# Side-chain swaps in an antibody Fv against an ArsR-family regulator

The starting design is an antibody Fv modeled against an ArsR-family DNA-binding transcriptional regulator from Cohaesibacter gelatinilyticus, possibly just one domain of it. All structures and binding effects here are computed estimates, untested by experiment.

Target: MDEQMRQQDNADAAFDEDQVKALAALAQNTRLRTFRLLSQAGEQGLVAGVISKDLSVPHNTLSTHLAILTRAGLIRQSKEGRNVRYFVRRDRVQSLVTSLLQDCRKE

Starting design: VH: QVQLQESGPGLVKPSETLSLTCTVSGGSMEFYFWSWVRQPPGKGLEWIGYIFDDLSSGYNPSLKSRLTISVDMSKSQFSLTLSSATAADTAVYYCARMPLFFRRRYREYWGQGTLVTVSS VL: DIVMTQSPLSLPVTPGEPASISCRSSQSPDKTFFFAGEAWYLQKPGQSPQLLIYLTKIRASGVPDRFSGSGSGTDFTLKISRVEAEDVGVYYCMQSTFSGVTFGQGTRLEIK

Folding the sequences together gives this model.
């Protein structure tokens, strides 16, 4: 076992941790439904109140879920006056999906 | 062994479409990044773009408006078209299996390159 | 977007002596696109490019241990501890992101 193999193992572990974080953020019913709703809204995005109403989720509970999705890099927020509007990070999602499919490649 | 081979016309008239095909043998195409890279005579490498299955593609911004990359999995081929060719498109064109983000056991393979001259 | 700038562009070297090539990126690698980072390629005369180093410092399969890569932030270096005649060619640094690939201008390594 040489230095090149150790470096590759460390790089793979860091990659795996980030993928796990993103997948874990989606592995909850409310967060997945929030993600889908934001995806449907596209470039328009949605404010938290609209999401709360559409999903019948209390605002405080939804706020926790939005924070988890934001920290995982799957959504972003933008201030609009007194409201906060949320958007899917499409490039991050595409990167995640592509990396999973790349794991399915034949050697 | 995976092998890549470029094919297509070596001479293209100005304003016409430059078209090349890369044939992949000895391996699966599925879930790999397939790239085109070119090199004008005596100059450096210029990345053209990639395709990942029929799912995503990315193009060099300087070429994007004229460029299409496509894949035909049933023929084990991926292709390049570059419309409105000019003399600046004269280059050796390589196809390659090269990663955009590296994973364990990702081997690169390159074709031998084919010269395309854009001239009257 | 990203510009990769190599130095020197021409590198004459006496066989058996070390060589060093620098590469500077206009932007740090975006870590959110995992391990698409910085790489080094060699194009020997009359051949297709071949990968030498990926992820800044990991040697590709079959690459001799006299080649090493390093770097941090926007600055990257390829070193050859003892240059051999077979090392002649043009060396390119490269940075990849999810949106694409950028090569440096190339460094021609020649034997004095």
């Amino acid at each position: 076992m040489d230095e090149q193999m150790r470096q590759q193992d460390n790089a793979d572990a860091a990659f795996d941790e980030d993928q796990v974080k993103a997948l874990a953020a989606l592995a909850q019913n409310t967060r997945l439904r929030t993600f889908r709703l934001l995806s449907q809204a596209g470039e328009q995005g949605l404010v938290a109140g609209v999401i709360s109403k559409d999903l019948s989720v209390p605002h405080n509970t939804l706020s926790t879920h939005l924070a988890i999705l934001t920290r995982a890099g799957l959504i972003r927020q933008s201030k609009e006056g007194r409201n906060v509007r949320y958007f899917v990070r499409r490039d991050r999602v595409q990167s995640l999906v592509t990396s999973l499919l790349q794991d399915c490649r034949k050697e | 062994q995976v092998q890549l081979q470029e094919s297509g016309p070596g001479l293209v008239k100005p304003s016409e479409t430059l078209s090349l095909t890369c044939t992949v043998s000895g391996g699966s195409m599925e879930f790999y990044f397939w790239s085109w890279v070119r090199q004008p005579p005596g100059k450096g490498l210029e990345w053209i773009g990639y395709i990942f299955d029929d799912l995503s593609s990315g193009y060099n911004p300087s070429l994007k408006s004229r460029l299409t990359i496509s894949v035909d999995m049933s023929k084990s081929q991926f292709s390049l078209t570059l419309s409105s060719a000019t003399a600046a498109d004269t280059a050796v064109y390589y196809c390659a299996r090269m990663p955009l983000f590296f994973r364990r056991r990702y081997r690169e393979y390159w074709g031998q390159g084919t010269l395309v001259t854009v001239s009257s | 977007d990203i510009v990769m700038t190599q130095s020197p562009l021409s590198l004459p070297v006496t066989p058996g002596e070390p060589a060093s090539i620098s590469c500077r990126s206009s932007q740090s690698p975006d870590k959110t696109f995992f391990f698409a980072g910085e790489a080094w390629y060699l194009q020997k005369p009359g051949q297709s490019p071949q990968l030498l180093i990926y992820l800044t410092k990991i040697r590709a399969s079959g690459v001799p241990d006299r080649f090493s890569g390093s770097g941090s932030g926007t600055d990257f270096t390829l070193k050859i501890s003892r240059v051999e005649a077979e090392d002649v060619g043009v060396y390119y640094c490269m940075q990849s992101t999810f949106s694409g690939v950028t090569f440096g201008q190339g460094t021609r390594l020649e034997i004095k």

Numbering runs sequentially along each chain, and binder residues are labeled heavy or light. The Fv sits across two largely helical stretches of the target. The heavy chain mostly covers target T98 to R105, while the light chain reaches target Q4 to D18 and R92 to T98. Much of the contact comes from the binder's aromatic rings.

## Trial 1: heavy Y32K + heavy F33Y

Heavy Y32 lies against target R105 and hydrogen-bonds to the K106 backbone, while heavy F33 touches target T98 and Q102. If both swaps are made, binding is predicted to be poorer. The variant has no reliable pose. Lysine beside target R105 could cause repulsion, but the pair does not isolate that effect.

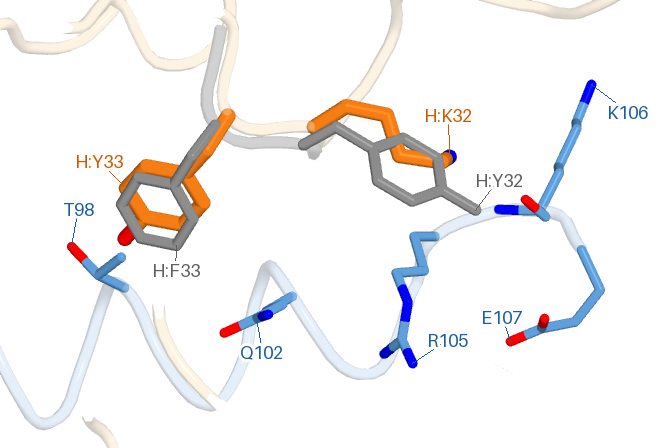
Heavy Y32K + heavy F33Y laid onto the earlier pose near target T98, Q102 and R105, with old side chains gray, new ones orange and target residues blue. Here and below, any dashes link polar atoms that lie close in one sampled model; the text follows the consensus of the predictions, so the two can differ.

## Trial 2: heavy R103N + heavy R104N

Heavy R103 touches target F15, hydrogen-bonds to the S99 backbone and forms a salt bridge with target D103. Heavy R104 bonds through its backbone to target R105. Grafting these swaps onto the current lead, still the starting design, loosens its predicted grip. No dependable placement emerges, perhaps because asparagine has neither arginine's reach nor its charge.

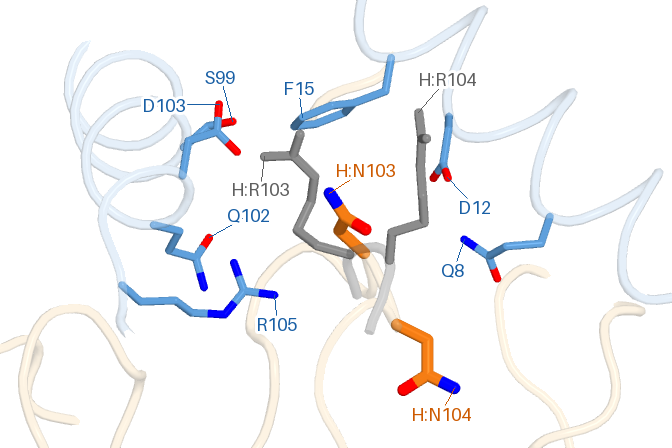
Heavy R103N + heavy R104N near target F15, S99, D103 and R105.

## Trial 3: heavy F33G + heavy R103N

Heavy F33 rests on target T98 and Q102, and heavy R103 spans target F15, S99 and D103. Following these swaps, modeled binding is reduced. The pose is again uncertain. Losing either the ring or the long charged side chain could be responsible.

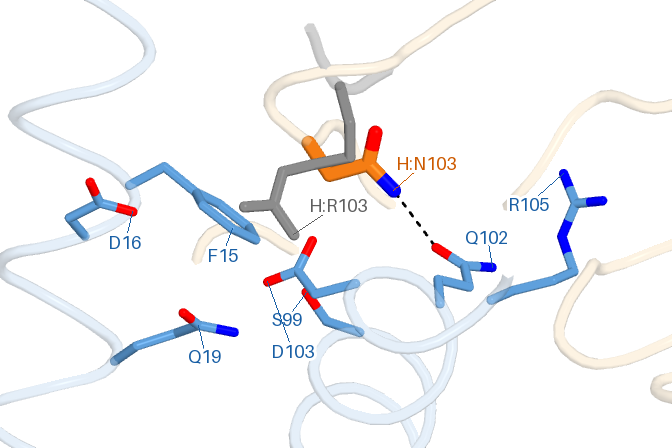
Heavy R103N near target F15, S99 and D103.

## Trial 4: heavy S56F + light F35L

Heavy S56 only grazes target T98, and light F35 contacts target A14 and F15. Together, the swaps yield a binder predicted to be tighter, which becomes the current lead.

Heavy F56 covers target Q94, V97 and T98, while light L35 keeps only target F15. Heavy F31 also gains target Q102, and heavy Y32 loses its bond to target K106. A ring covering helix surface that serine hardly reached is a plausible benefit, though neither swap is tested alone.

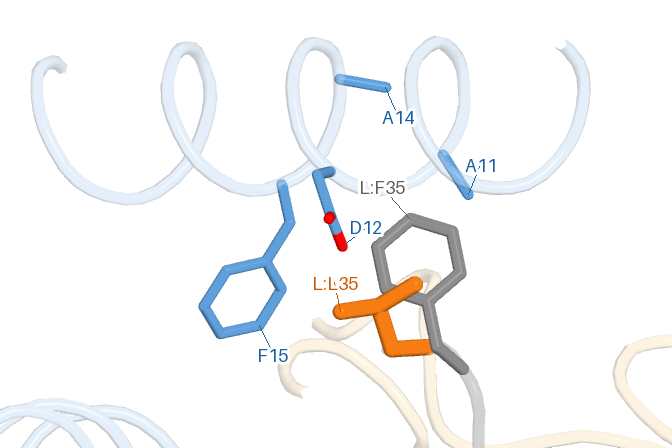
Light F35L beside target A14 and F15.

## Trial 5: heavy S28N + heavy F101L

In the current lead, the heavy S28 backbone bonds to target E107, and heavy F101 touches target S99. If these swaps are made, binding is likely to be comparable, so the lead stays. Heavy N28 just brushes target K106, and heavy L101 retains target S99. Leucine seems able to stand in for the ring here.

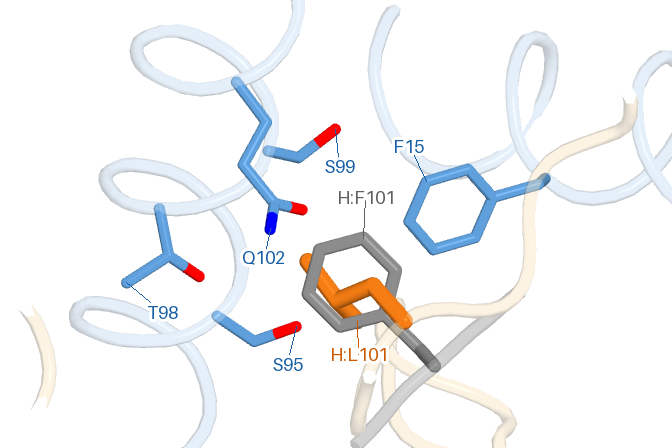
Heavy F101L near target S95, T98 and S99.

## Trial 6: heavy F33Y

Heavy F33 now contacts just target T98. Grafting this swap onto the current lead improves its predicted grip, and it is carried forward.

The ring stays on target T98, and the tyrosine hydrogen-bonds to target Q94 and T98. Heavy Y50 also picks up a bond to target Q94. The added hydroxyl probably suits these polar groups without sacrificing packing. This casts suspicion on heavy Y32K in trial 1, although the background differed.

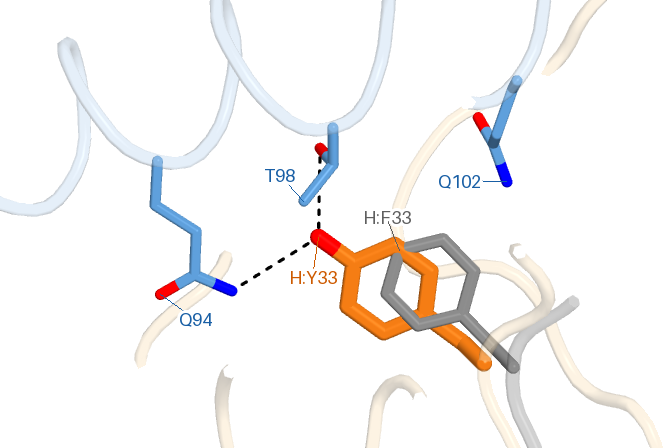
Heavy F33Y beside target Q94 and T98.

## Trial 7: heavy R103K

Heavy R103 touches target F15, hydrogen-bonds to S99 and pairs with target D103. Following the swap, predicted binding is essentially unaltered, and the lead keeps arginine. Lysine preserves the target F15 contact and the salt bridge but drops the S99 bond. Another long side chain with a polar tip apparently does much the same job.

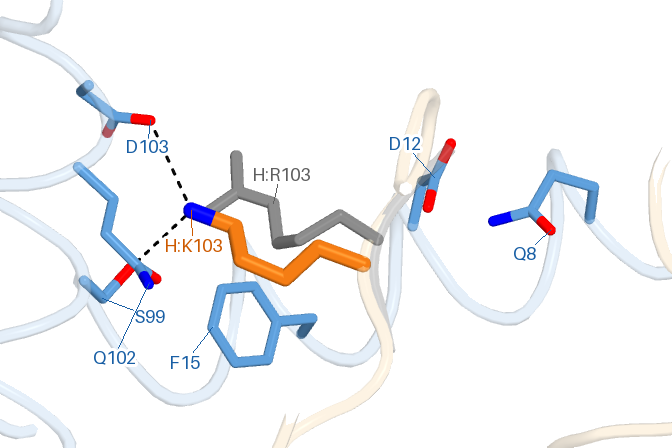
Heavy R103K near target F15, S99 and D103.

## Trial 8: heavy R104H

Heavy R104 lies against target Q8, forms a salt bridge with D9 and bonds through its backbone to D12. This swap yields a binder predicted to be about equivalent to the current lead, and is not kept.

Histidine instead meets target S99, Q102 and D103, hydrogen-bonding to S99. Heavy R103 loses its links to target S99 and D103, so the loop seems to trade one set of contacts for another.

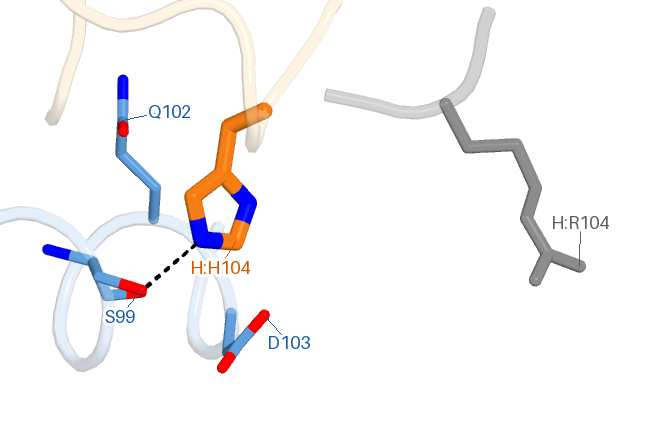
Heavy R104H near target S99, Q102 and D103, with the old binder laid onto the new pose.

## Trial 9: heavy R103Y

The lead's heavy R103 still contacts target F15, S99 and D103, the last through a salt bridge. If tyrosine replaces it, binding is expected to be better. This variant becomes the current lead.

Heavy Y103 nestles against target F15, S99, Q102 and D103, and hydrogen-bonds to both the side chain and backbone of target D103. Heavy F102 and heavy R104 also gain target F15, while light L35 loses it. Positive charge is apparently dispensable at heavy 103 when a broad ring with a polar tip reaches both helices.

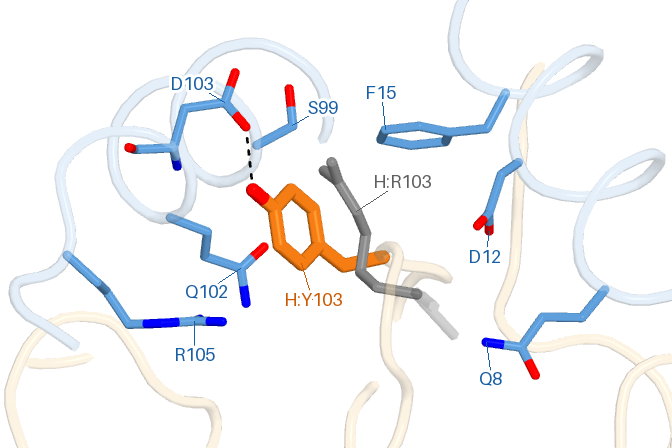
Heavy R103Y among target F15, S99, Q102 and D103.

## Trial 10: heavy Y50R

Heavy Y50 hydrogen-bonds to target Q94. Grafting arginine into this position greatly loosens the predicted grip, so the lead stands. Heavy R50 finds no consistent partner, the pose shifts, and heavy F101 loses target Q94 too. The tyrosine may help shape the binding surface in a way a flexible, charged side chain cannot.

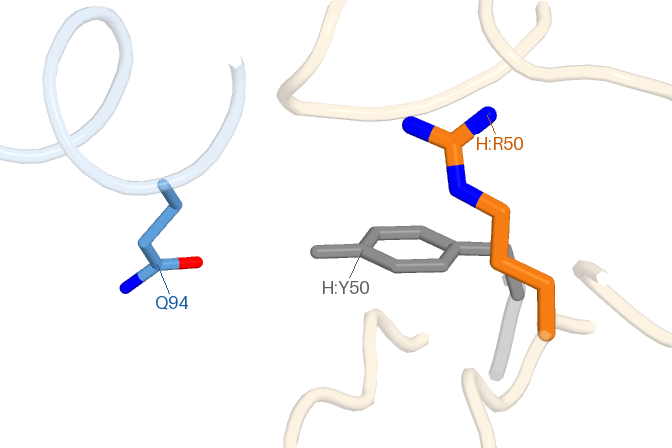
Heavy Y50R near target Q94.

## Trial 11: light R59F

Light R59 rests against target Q4. Following the swap, modeled binding is about the same, and the lead is unchanged. Phenylalanine keeps target Q4 and adds a backbone hydrogen bond to Q8. This edge of the interface seems to accept quite different side chains.

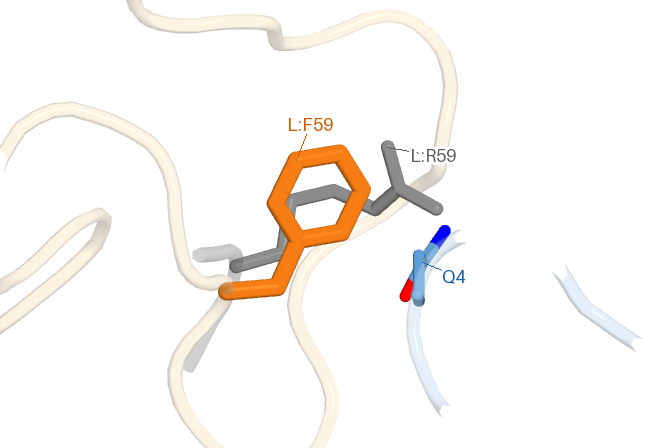
Light R59F beside target Q4.

## Trial 12: heavy F102L

Heavy F102 sits against target A11 and F15. This swap yields a binder predicted to be looser, and is dropped. Leucine makes no lasting contact, and neighboring heavy Y103 loses its contact with target Q102 and its bond to the target D103 backbone. The larger ring probably both reaches this hydrophobic patch and steadies the loop.

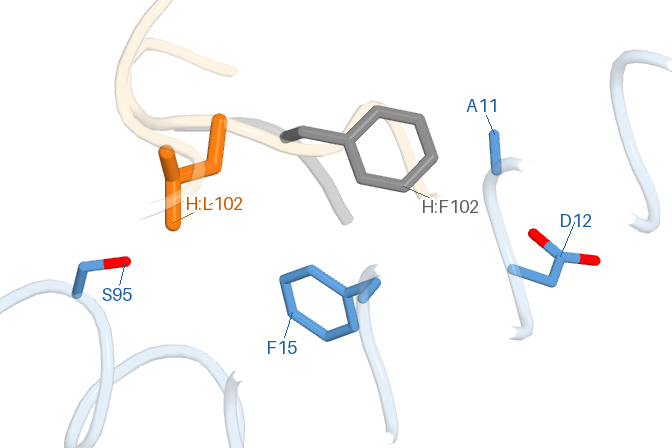
Heavy F102L near target A11 and F15.

## Trial 13: heavy F31Y

Heavy F31 touches target L101, Q102 and R105, with a backbone hydrogen bond to the last. If the swap is made, binding is likely to be comparable, so phenylalanine stays. Tyrosine reproduces the same contacts. Unlike the one at heavy 33, this hydroxyl finds no target partner, which may explain the lack of gain.

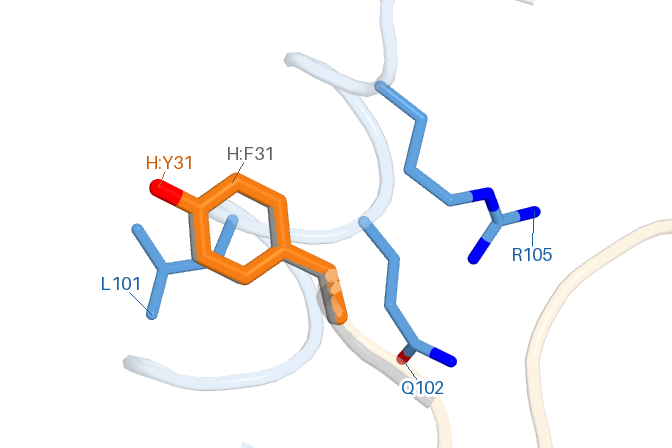
Heavy F31Y beside target L101, Q102 and R105.

## Trial 14: heavy F56T + light F98Y

Heavy F56 covers target Q94 and T98, and light F98 touches target D91. Grafting both swaps onto the current lead sharply loosens its predicted grip, and neither is kept. The variant cannot be placed reliably. Threonine would cover less of the helix, but the added light-chain hydroxyl may also contribute.

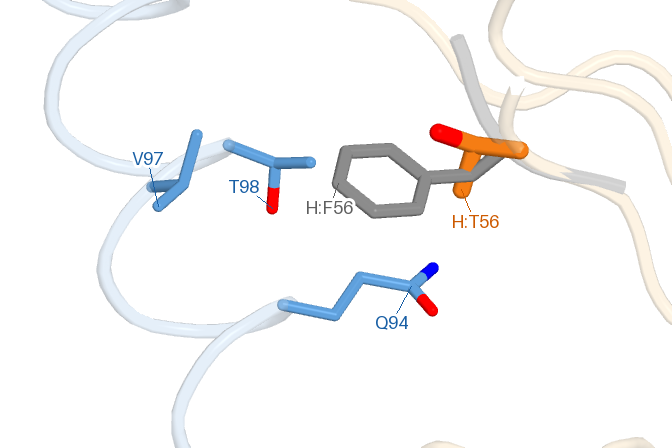
Heavy F56T laid onto the earlier pose near target Q94, V97 and T98.

## Trial 15: heavy R104N + light F33Y

Heavy R104 now lies along target D12, F15 and D16, with salt bridges to target D16 and D103. Light F33 contacts target R89, D91 and R92. Following these swaps, predicted binding is reduced, and the lead stays.

Heavy N104 only hydrogen-bonds to target D12, and heavy Y103 loses target S99 and Q102. Light Y33 keeps its contacts and adds a bond to target D91. Asparagine's short reach looks the likelier problem, though it is not isolated. Lost charge may not be the whole story, since histidine was tolerated in an earlier lead.

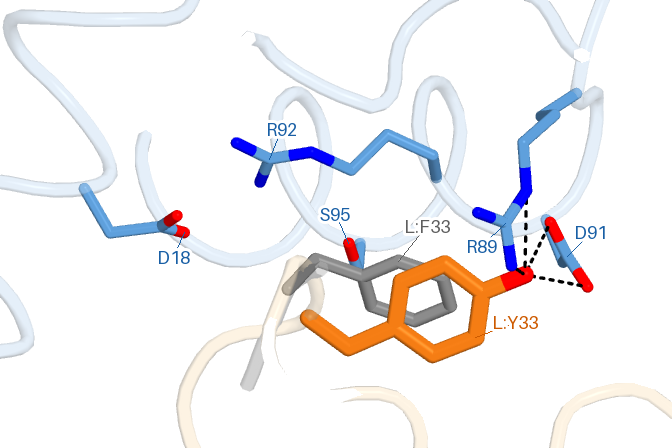
Light F33Y beside target R89, D91 and R92.

## Trial 16: heavy F56H + light Y54L

Heavy F56 rests on target Q94 and T98, while the framework residue light Y54 hardly reaches target Q8. These swaps yield a binder predicted to be much looser, and are discarded. No trustworthy pose results. Together with trial 14, this suggests heavy 56 prefers a large nonpolar ring, but a second swap clouds both comparisons.

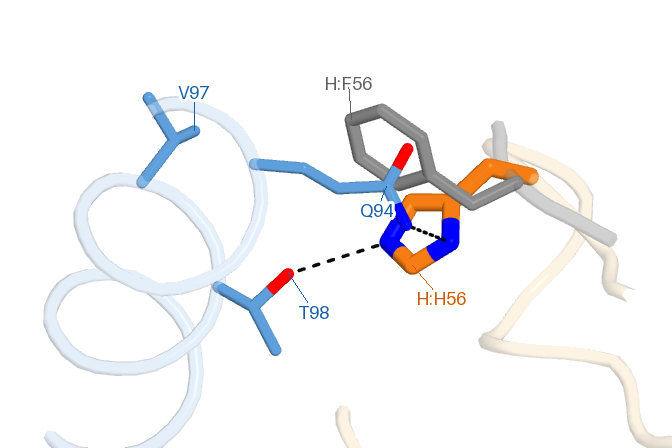
Heavy F56H near target Q94, V97 and T98.

## Trial 17: heavy F52L + heavy Y103V

Heavy F52 covers target T98, L101 and Q102. Heavy Y103 reaches target F15, S99, Q102 and D103, hydrogen-bonding to the last. If both are swapped, binding is likely to be far poorer, so the lead holds.

Heavy L52 keeps only target T98, heavy V103 merely skims target Q102, and heavy F56 loses target T98. Both replacements appear too small for their sites, and the loss cannot be divided between them.

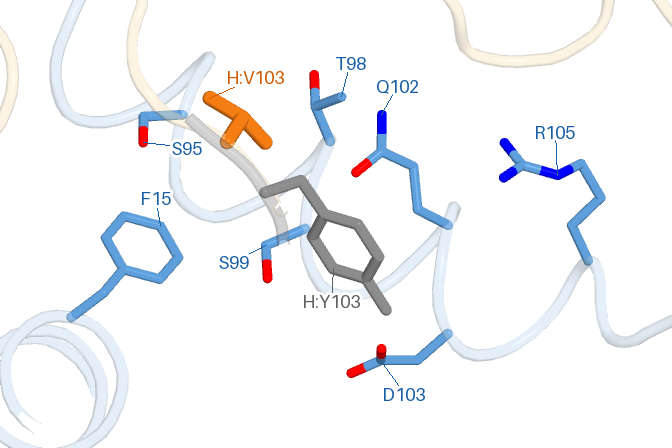
Heavy Y103V near target F15, S99, Q102 and D103.

## Trial 18: heavy Y33L

Heavy Y33 lies on target T98 and hydrogen-bonds to target Q94 and T98. Grafting leucine onto the current lead here greatly loosens its predicted grip, and tyrosine stays.

Leucine makes only a glancing contact with target Q102. Heavy Y50 loses its bond to target Q94, and heavy F31 loses its target Q102 contact and its backbone bond to target R105. Read alongside trial 6, this suggests that the ring supplies packing and the hydroxyl adds anchoring.

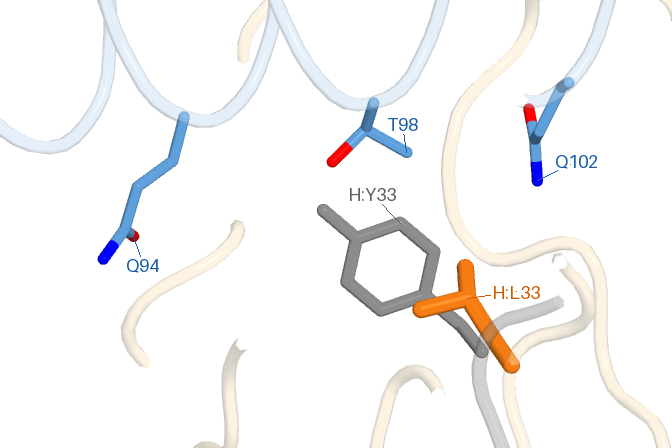
Heavy Y33L near target Q94, T98 and Q102.

## What the predictions favor

The best design is the trial 9 lead, carrying heavy F33Y + heavy S56F + heavy R103Y + light F35L. It is predicted to bind far better than the starting design, with moderate confidence in the modeled interface.

Final design: VH: QVQLQESGPGLVKPSETLSLTCTVSGGSMEFYYWSWVRQPPGKGLEWIGYIFDDLFSGYNPSLKSRLTISVDMSKSQFSLTLSSATAADTAVYYCARMPLFFYRRYREYWGQGTLVTVSS VL: DIVMTQSPLSLPVTPGEPASISCRSSQSPDKTFFLAGEAWYLQKPGQSPQLLIYLTKIRASGVPDRFSGSGSGTDFTLKISRVEAEDVGVYYCMQSTFSGVTFGQGTRLEIK

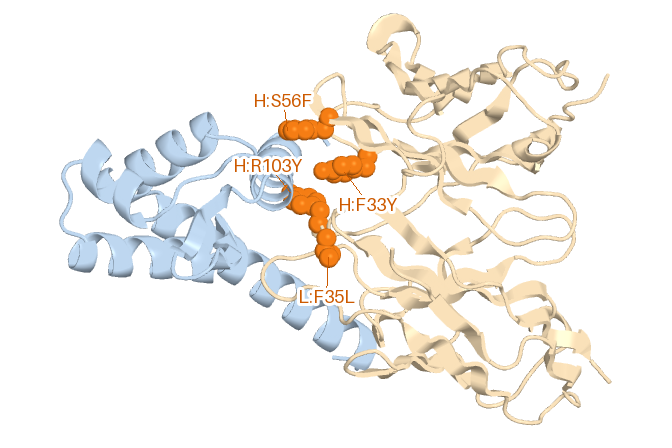
The final complex, with the target pale blue, the binder pale orange and side chains that differ from the start as orange spheres.

The predictions favor aromatic coverage of the target helix from Q94 to D103, with hydroxyls where they have partners. Tyrosines at heavy 33 and heavy 50 bond to target Q94. Phenylalanines at heavy 52 and heavy 56 flank target T98, though the evidence for those two comes from paired swaps.

Around target F15, the models favor phenylalanine at heavy 102 and a long, polar-tipped side chain at heavy 103, with tyrosine the best tried. Arginine at heavy 104 complements target D16 and D103, although histidine served about as well earlier. Heavy 31 accepts phenylalanine or tyrosine, and light 59 accepts arginine or phenylalanine.

The clearest things to avoid are leucine at heavy 33 or heavy 102 and arginine at heavy 50. Less certainly, the predictions also disfavor lysine at heavy 32 and smaller side chains at heavy 52, 56 and 103, along with asparagine at heavy 104.